An arginine juts from a helix of ribosome-binding factor A, from Ruthia magnifica subsp. Calyptogena magnifica, marking a site where charged side chains adjoin a hydrophobic surface. This protein is our target, and the binder is a 125-residue nanobody. Every structure and every effect on binding here is computed, not measured.

Target sequence: MLEQTSYRVERISELIRRELTLLLKTTTKDPRLSGVMITDVLASRDLSSAKVFYTVTKEDRTVVEPILSKASGFFRSRLSKTLDLRHTPALGFIFDSASNTGARIEQLLSKL

Starting nanobody: EVQLVESGGGVVQPGGSLRLSCAASGFTFSDYLMSWVRQAPGKGPEWVSIISDDGSGALYADSVKGRFTISRDNSKNTLYLQMNSLRPEDTALYYCARDSRKIDSDGLRLPFGHSSQGTLVTVSS

Computed backbone of the complex, before any changes:
């Protein structure tokens, strides 16, 4: 029951991550987004929203954040068509710094 | 079965260079972010670098930024770490890790899969 819900949420989150990564590489025309890396996607349990964790490798986050925010409707529209979802989650972009990424990876590895 | 096999470690003098490789099998390599991690004797794991699934973007720990370069060749299912200007404090067992896709019941991401072997880098004069 909870496991089945988690599996669906995890699957949709992964599909969103893959599709957004592709859209950033192939469809967006703004070169300032070329250095954006999607590090994680966490869809809500009811699939009404998704947290999209990203980081930047070229531009400063202050340049990238408003562009992503403005483009969220475009991304959501493309996800709806590509993934054939009845309800496409609303996207919230959350900056994930290198130090936060590293700390989380180290914490996860220490549990092995 | 997911397998990650590291190679390219060795003994090198300070200021030297090494290139590490990580051969991946048992999963679709090009779908995953990949990391290099190192573990010095008696210490916990230290994240070194992460690279995007297509190799277009990378992040580095401050301790290695400017000296190390992560890369990948998705046609060969191989991850690389070019290490330049090596220092004694870079001495560690180096291993690669695949990003986890699952979260546990507490909302925490499950641990990365990685090889149990790793490749040893020793930097000494």
């Amino acid at each position: 029951m909870l496991e089945q819900t988690s599996y669906r949420v995890e699957r949709i989150s992964e599909l969103i991550r893959r599709e957004l990564t592709l859209l950033l590489k192939t469809t967006t025309k703004d070169p300032r987004l070329s250095g954006v890396m999607i590090t994680d996607v966490l869809a809500s349990r009811d699939l009404s929203s998704a947290k999209v964790f990203y980081t930047v490798t070229k531009e400063d986050r202050t340049v990238v954040e408003p562009i992503l925010s403005k483009a969220s409707g475009f991304f959501r529209s493309r996800l709806s068509k590509t993934l054939d979802l009845r309800h496409t989650p609303a996207l919230g972009f959350i900056f994930d710094s290198a130090s936060n990424t590293g700390a989380r990876i180290e914490q996860l590895l220490s549990k092995l | 079965e997911v397998q990650l096999v590291e190679s390219g470690g060795g003994v090198v003098q300070p200021g030297g260079s090494l290139r590490l490789s990580c051969a991946a099998s048992g999963f679709t390599f090009s779908d995953y972010l990949m990391s290099w991690v190192r573990q010095a004797p008696g210490k916990g794991p230290e994240w070194v670098s992460i690279i995007s699934d297509d190799g277009s973007g990378a992040l580095y720990a401050d301790s290695v930024k400017g000296r190390f370069t992560i890369s990948r060749d998705n046609s060969k299912n191989t991850l690389y770490l070019q290490m330049n200007s090596l220092r004694p404090e870079d001495t560690a067992l180096y291993y690669c890790a695949r990003d986890s896709r699952k979260i546990d019941s507490d909302g925490l991401r499950l641990p990365f899969g990685h090889s149990s072997q790793g490749t040893l880098v020793t930097v000494s004069s």

Numbering runs sequentially along each chain, without an antibody scheme. Target residues are always labelled as such, and all others are the binder's. Initially that arginine, target R17, pairs with D53 and hydrogen-bonds to the backbone of D31, while W47 lies against target A98, G102, I105 and E106. Each candidate is built on, and compared with, the best so far, called the working design.

Problem: G107 has no steady contact with the target. True or false: G107E is predicted to favor binding.

Solution: False; it is predicted to disfavor binding. No reliable pose emerges, so contacts cannot explain why. The loop may need glycine's flexibility or small size.

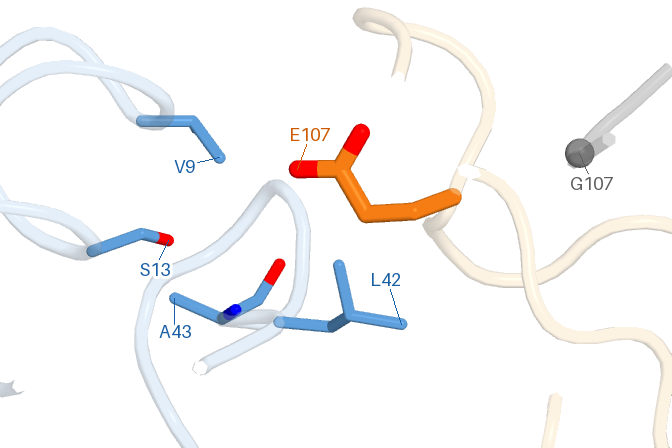
G107E, with the old residue in gray, the new one in orange, and target V9, S13, L42 and A43 in blue. Each close-up shows one of several predicted models, with close polar atoms joined by dashes; only those that persist from model to model count as bonds in the text.

Problem: I51 only grazes target M37. Does I51W improve predicted binding, or is it a liability?

Solution: It is a severe liability, leaving no trustworthy model of the complex. Since isoleucine hardly meets the target, the bulky tryptophan may instead disturb the nanobody's own packing.

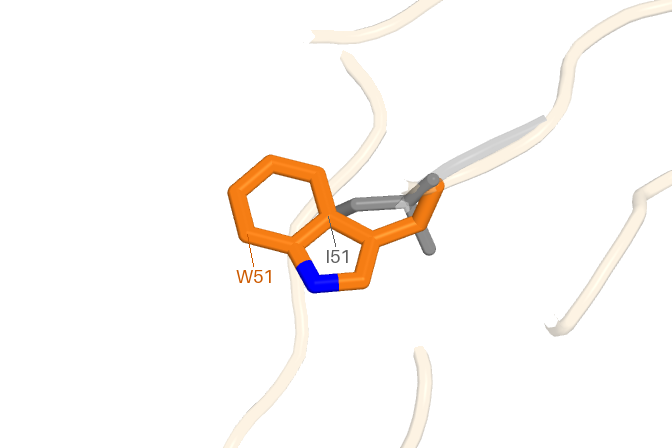
I51W overlaid on the earlier pose, with no target residue near enough to draw.

Problem: D54 forms a salt bridge with target K25, and F112 rests on target L109. Your budget covers only variants expected to improve binding. Does D54W+F112Y qualify?

Solution: It doesn't; predicted binding falls sharply and the pose is uncertain. Losing the charge pair could hurt, as could bringing a hydroxyl against leucine.

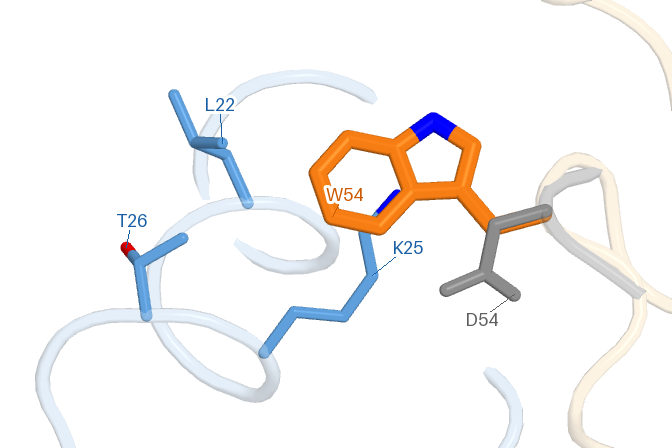
D54W overlaid on the earlier pose, with target L22, K25 and T26.

Problem: D54 pairs with target K25, while P111 brushes target L108 and L112. Does D54L+P111D weaken or strengthen predicted binding?

Solution: It weakens it greatly, and the binder cannot be placed reliably. A second loss involving D54 suggests its charge matters, though exchanging a rigid proline for an acid near leucines is also suspect.

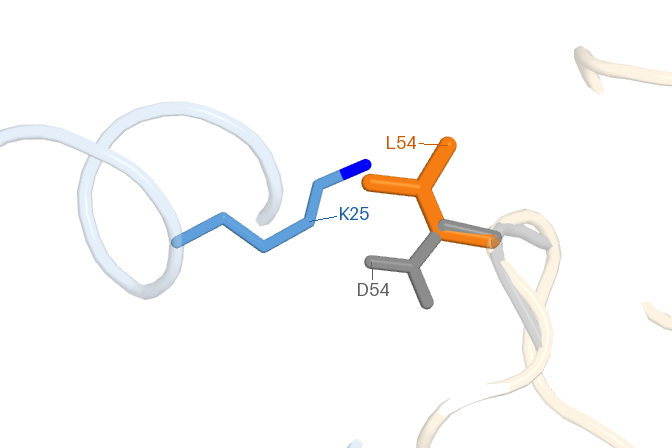
D54L overlaid on the earlier pose, with target K25.

Problem: R109 bridges to target D40 and leans on target L108, but lies near the like charge of target R104. L110 skims target L108. Gain, loss or no change from R109S+L110T?

Solution: A large predicted loss, with no dependable pose. Two short polar side chains may cover the target's leucine poorly, but neither can be blamed individually.

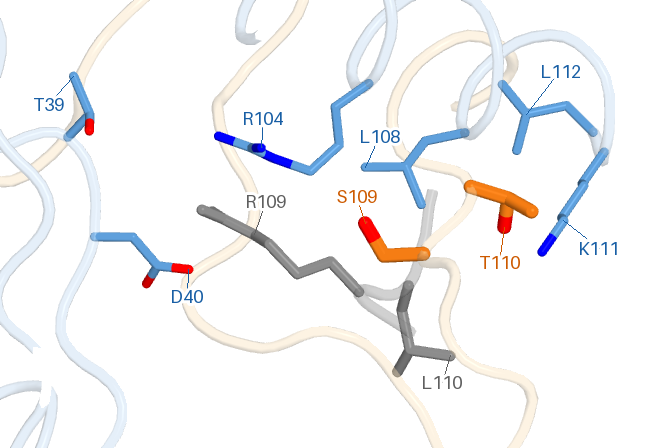
R109S+L110T overlaid on the earlier pose, with target D40, R104, L108 and L112.

Problem: D99 lightly touches target T39, as L108 does target K111, and R109 pairs with target D40 near target R104. Would D99T+L108G+R109T bind any differently from the working design?

Solution: Yes, more strongly in the prediction, and it becomes the working design. T99 grazes target I105, T109 grazes target L108, and G108 has no steady partner. The salt bridge from R109 is therefore dispensable here. Relief of repulsion from target R104 may help, though the three replacements share the credit.

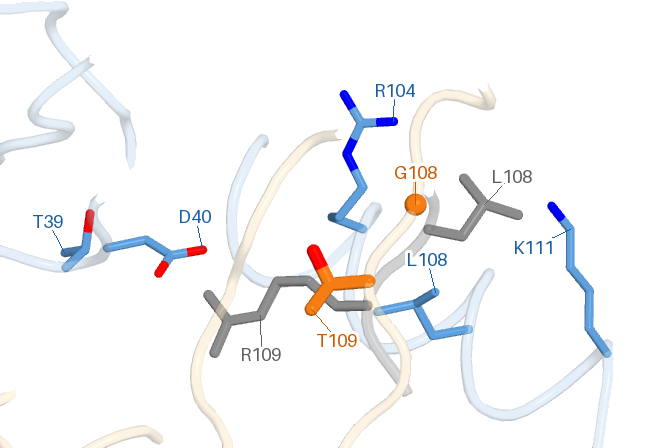
R109T and L108G, with target D40, R104, L108 and K111.

Problem: S100 brushes target E14, and R101 now rests against target D40. True or false: S100G+R101L is predicted to favor binding.

Solution: False; predicted binding is essentially unaffected, and the working design stays. Neither new residue holds a contact, but F112 settles on target L108 and H114 on target L109, perhaps compensating.

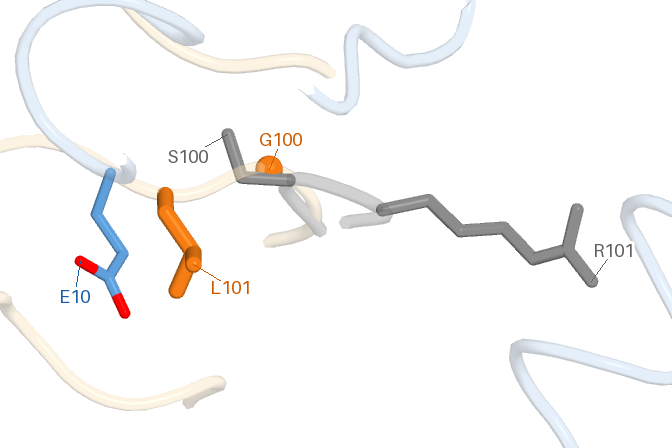
S100G+R101L near target E10, with the old binder overlaid on the new pose.

Problem: L33 lies against target R17 and T39, R101 against target D40, and K102 against target E10. Does L33G+R101L+K102Y improve predicted binding, or is it a liability?

Solution: It is a major liability, with no credible pose. R101L was just tolerated alongside S100G, so suspicion leans toward the gap left at position 33 or the charge lost at 102.

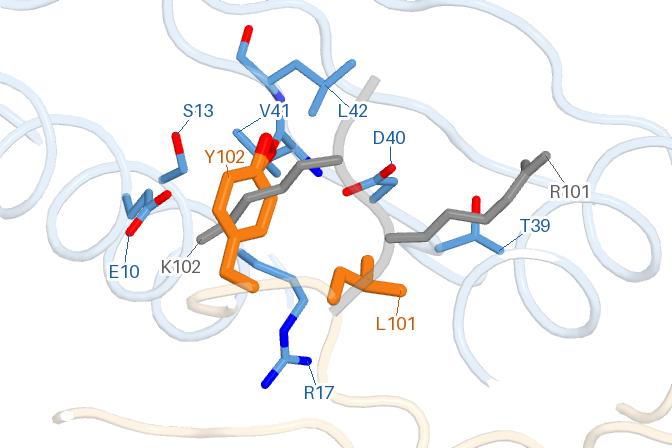
R101L and K102Y, with target E10, R17, T39 and D40.

Problem: K102 sits against target E10. If you can afford only predicted improvements, does K102H qualify?

Solution: It qualifies; modelled binding goes up, and K102H is carried forward. H102 only skims target E10, R101 stops packing against target D40, and D31 gains a backbone hydrogen bond with target R18. The benefit seems indirect, perhaps because a shorter side chain lets the loops settle differently.

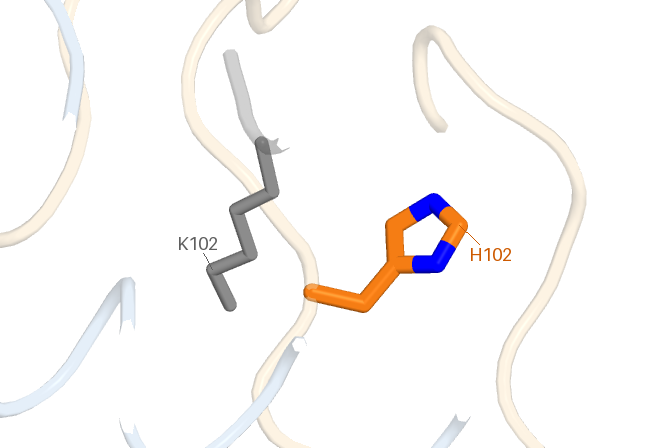
K102H, with no target residue near enough to draw.

Problem: I50 packs against target T101. Does I50S weaken or strengthen predicted binding?

Solution: Neither; it holds about steady, and I50 stays. Serine faintly touches target M37 and I105. L33 moves from target R17 and T39 to target M37, and D31 loses its backbone bond with target R18. The new hydrophobic contact may offset those losses.

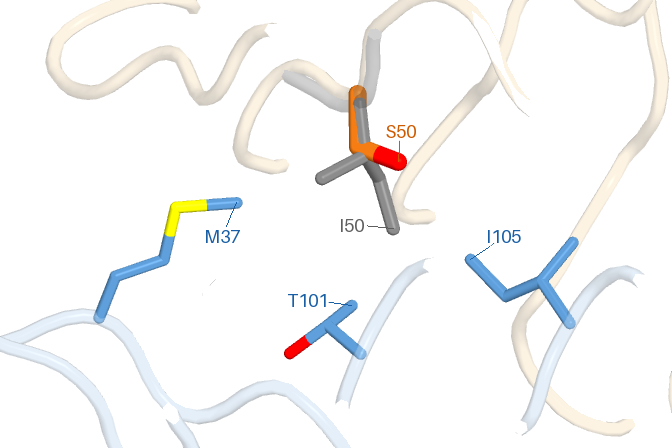
I50S, with target M37, T101 and I105.

Problem: L33 meets target R17 and T39, and T99 meets target I105. R101 now forms a salt bridge with target D40 and backbone hydrogen bonds with target E14 and V41. Gain, loss or no change from L33G+T99D+R101L?

Solution: A heavy predicted loss, leaving the pose unresolved. Removing leucine's packing, placing an acid beside isoleucine and dismantling arginine's polar network could each contribute.

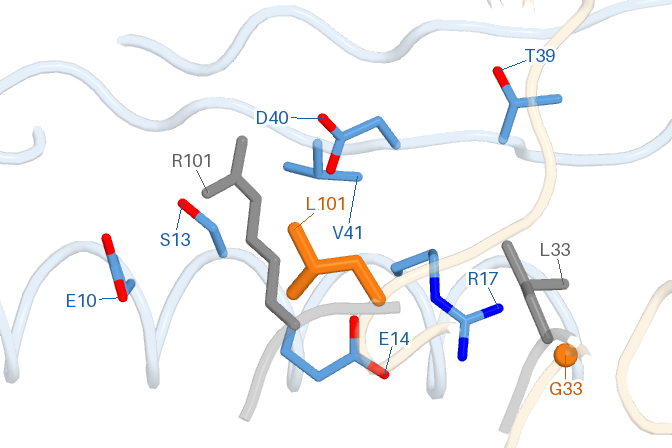
R101L and L33G overlaid on the earlier pose, with target E14, R17, T39, D40 and V41.

Problem: L33 and S100 both lean on target R17, and L33 also on target T39. Would L33Y+S100W change how the nanobody is predicted to bind?

Solution: Yes, it is expected to bind far more weakly. Y33 reaches target M37 and hydrogen-bonds to the backbone of target I38, while W100 finds no steady partner. The pose shifts, and D31 loses its backbone bonds with target R17 and R18. The rings are probably too bulky for the original fit.

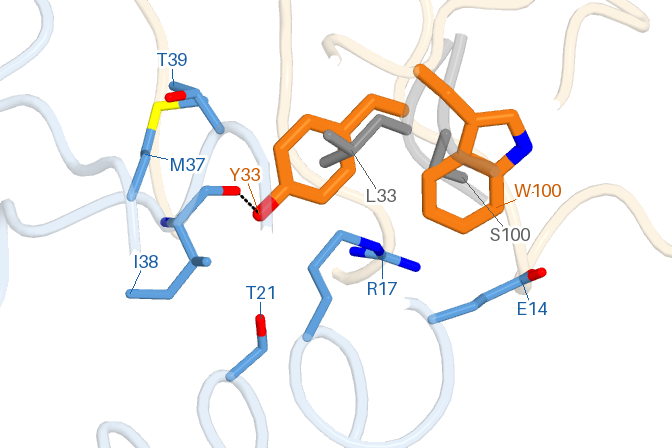
L33Y+S100W, with target R17, M37, I38 and T39.

Problem: I50 contacts target T101, and S100 contacts target R17. True or false: I50S+S100G is predicted to favor binding.

Solution: False; it strongly disfavors computed binding. S50 just reaches target I105, and G100 holds nothing. L33 and D53 leave target R17 for target M37 and K25, respectively. Each replacement appeared earlier in a neutral candidate, so the cost may come from combining them, or from S100 now helping to hold target R17.

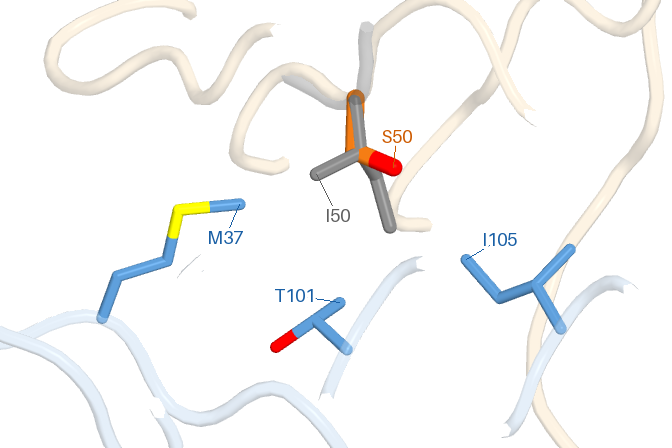
I50S, with target M37, T101 and I105.

Problem: S52 rests on target M37. Does S52G improve predicted binding, or is it a liability?

Solution: Neither; it is about neutral, and S52 stays. Glycine keeps a faint touch on target M37, suggesting that the serine side chain adds little.

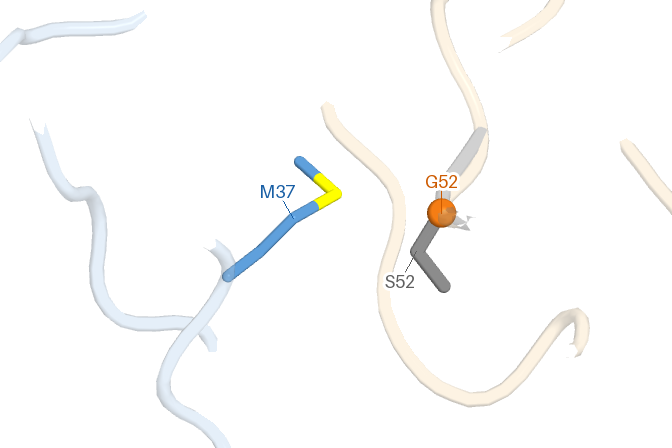
S52G, with target M37.

Problem: L33 covers target R17 and T39, and L59 covers target T55 and A98. With funds only for predicted gains, does L33S+L59Q qualify?

Solution: It doesn't; modelled binding drops steeply. Q59 keeps both contacts and adds a hydrogen bond to target T55, but S33 scarcely reaches target R17. D53 trades that arginine for target K25, and D31 loosens from target R18. This points toward position 33, without isolating it.

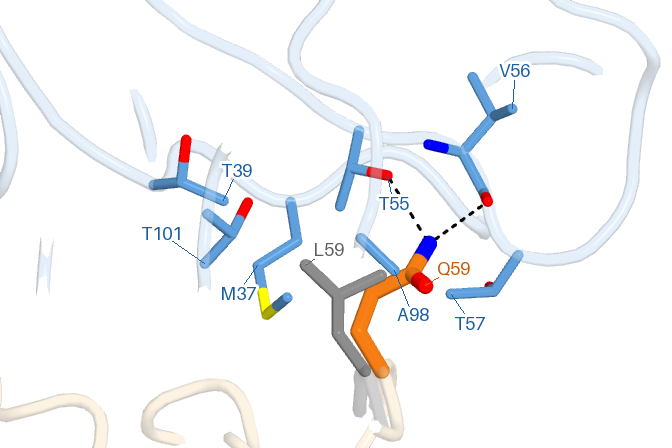
L59Q, with target M37, T55, A98 and T101.

Problem: L33 sits on target R17 and T39, H102 grazes target E10, and P111 lies on target L109. Does L33F+H102Y+P111N weaken or strengthen predicted binding?

Solution: It weakens it greatly. F33 retains target R17 but not target T39, Y102 meets target D40, and N111 loses contact. The pose shifts and D31 again loses its backbone bonds. Added bulk or a looser loop may be responsible, and new packing by L110 on target I105 and L109 does not make up for it.

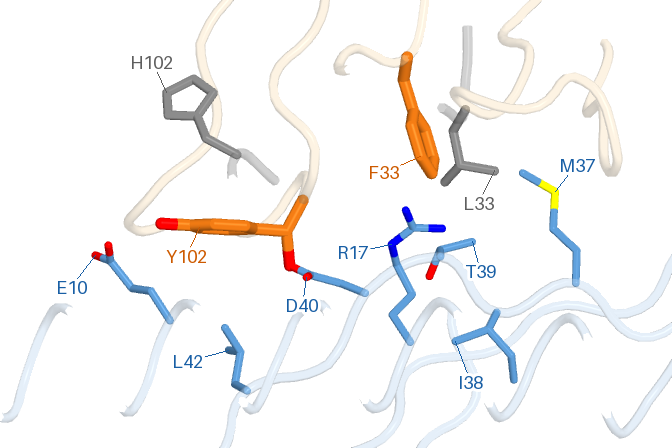
L33F and H102Y, with target E10, R17, T39 and D40.

Problem: S35 brushes target I105, while R101 links target E14, D40 and V41. Gain, loss or no change from S35A+R101W?

Solution: A large predicted loss. A35 has no steady contact, W101 merely skims target E14 and D40, and I50 replaces W47 against target I105. Tryptophan lacks arginine's positive charge and offers fewer hydrogen bonds, a likely handicap in this acidic patch, although S35A may contribute.

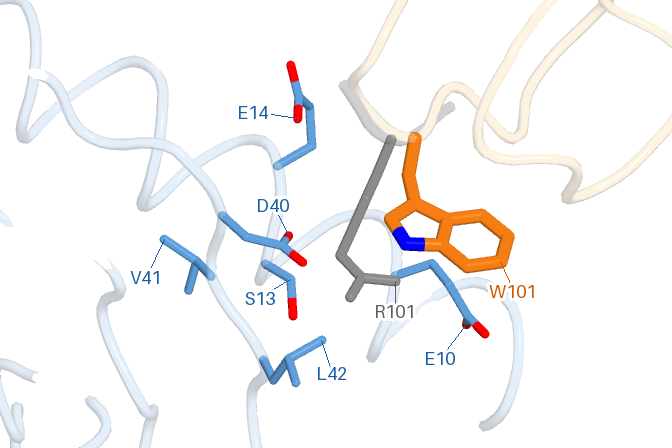
R101W, with target E10, E14, D40 and V41.

Problem: L110 lightly touches target L108 and L112, and F112 now has no steady target contact. Would L110Y+F112V bind any differently from the working design?

Solution: Yes, it is predicted to bind more strongly, and both replacements are kept. Y110 packs against target L108, while V112 remains without a partner. The broad ring plausibly covers that leucine better, but valine could also help by reshaping the loop.

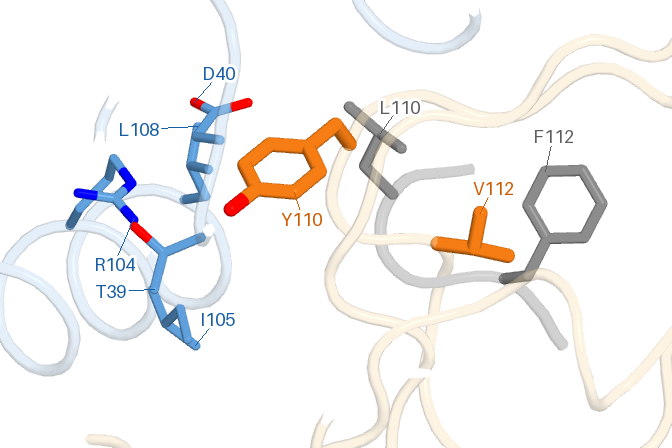
L110Y+F112V, with target D40, R104, I105 and L108.

The best design overall carries D99T+K102H+L108G+R109T+L110Y+F112V. It is predicted to bind far better than the start, with a confidently modelled interface.

Final nanobody: EVQLVESGGGVVQPGGSLRLSCAASGFTFSDYLMSWVRQAPGKGPEWVSIISDDGSGALYADSVKGRFTISRDNSKNTLYLQMNSLRPEDTALYYCARTSRHIDSDGGTYPVGHSSQGTLVTVSS

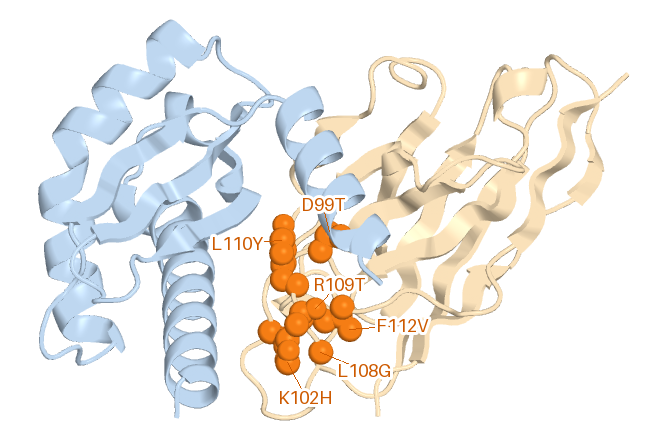
The whole final complex, with the target in pale blue, the binder in pale orange and side chains that differ from the start as orange spheres.

On this target's charged surface, the predictions favor complementary charges: D31, D53 and D54 facing target R18, R17 and K25, respectively, and R101 bridging target E10 and D40. They also favor a medium hydrophobic side chain at position 33, against target R17 and T39. Every candidate that shrinks or enlarges L33 fares much worse, though always with other replacements present. Histidine is preferred to lysine at 102, and neighboring I103, never varied, lies along target R11, E14, L15 and R18.

On the target's hydrophobic surface, the models favor uncharged packing. W47 and T99 meet target I105, Y110 and P111 cover target L108, and V37, P45 and P111 meet target L109, although none of these positions is tested alone. The predictions argue against tryptophan at 51 and glutamate at 107 and, less directly, against giving up D54, P111 or a fully engaged R101. Above all, they warn against combinations that loosen the binder's hold on target R17 and R18, even when new contacts appear elsewhere.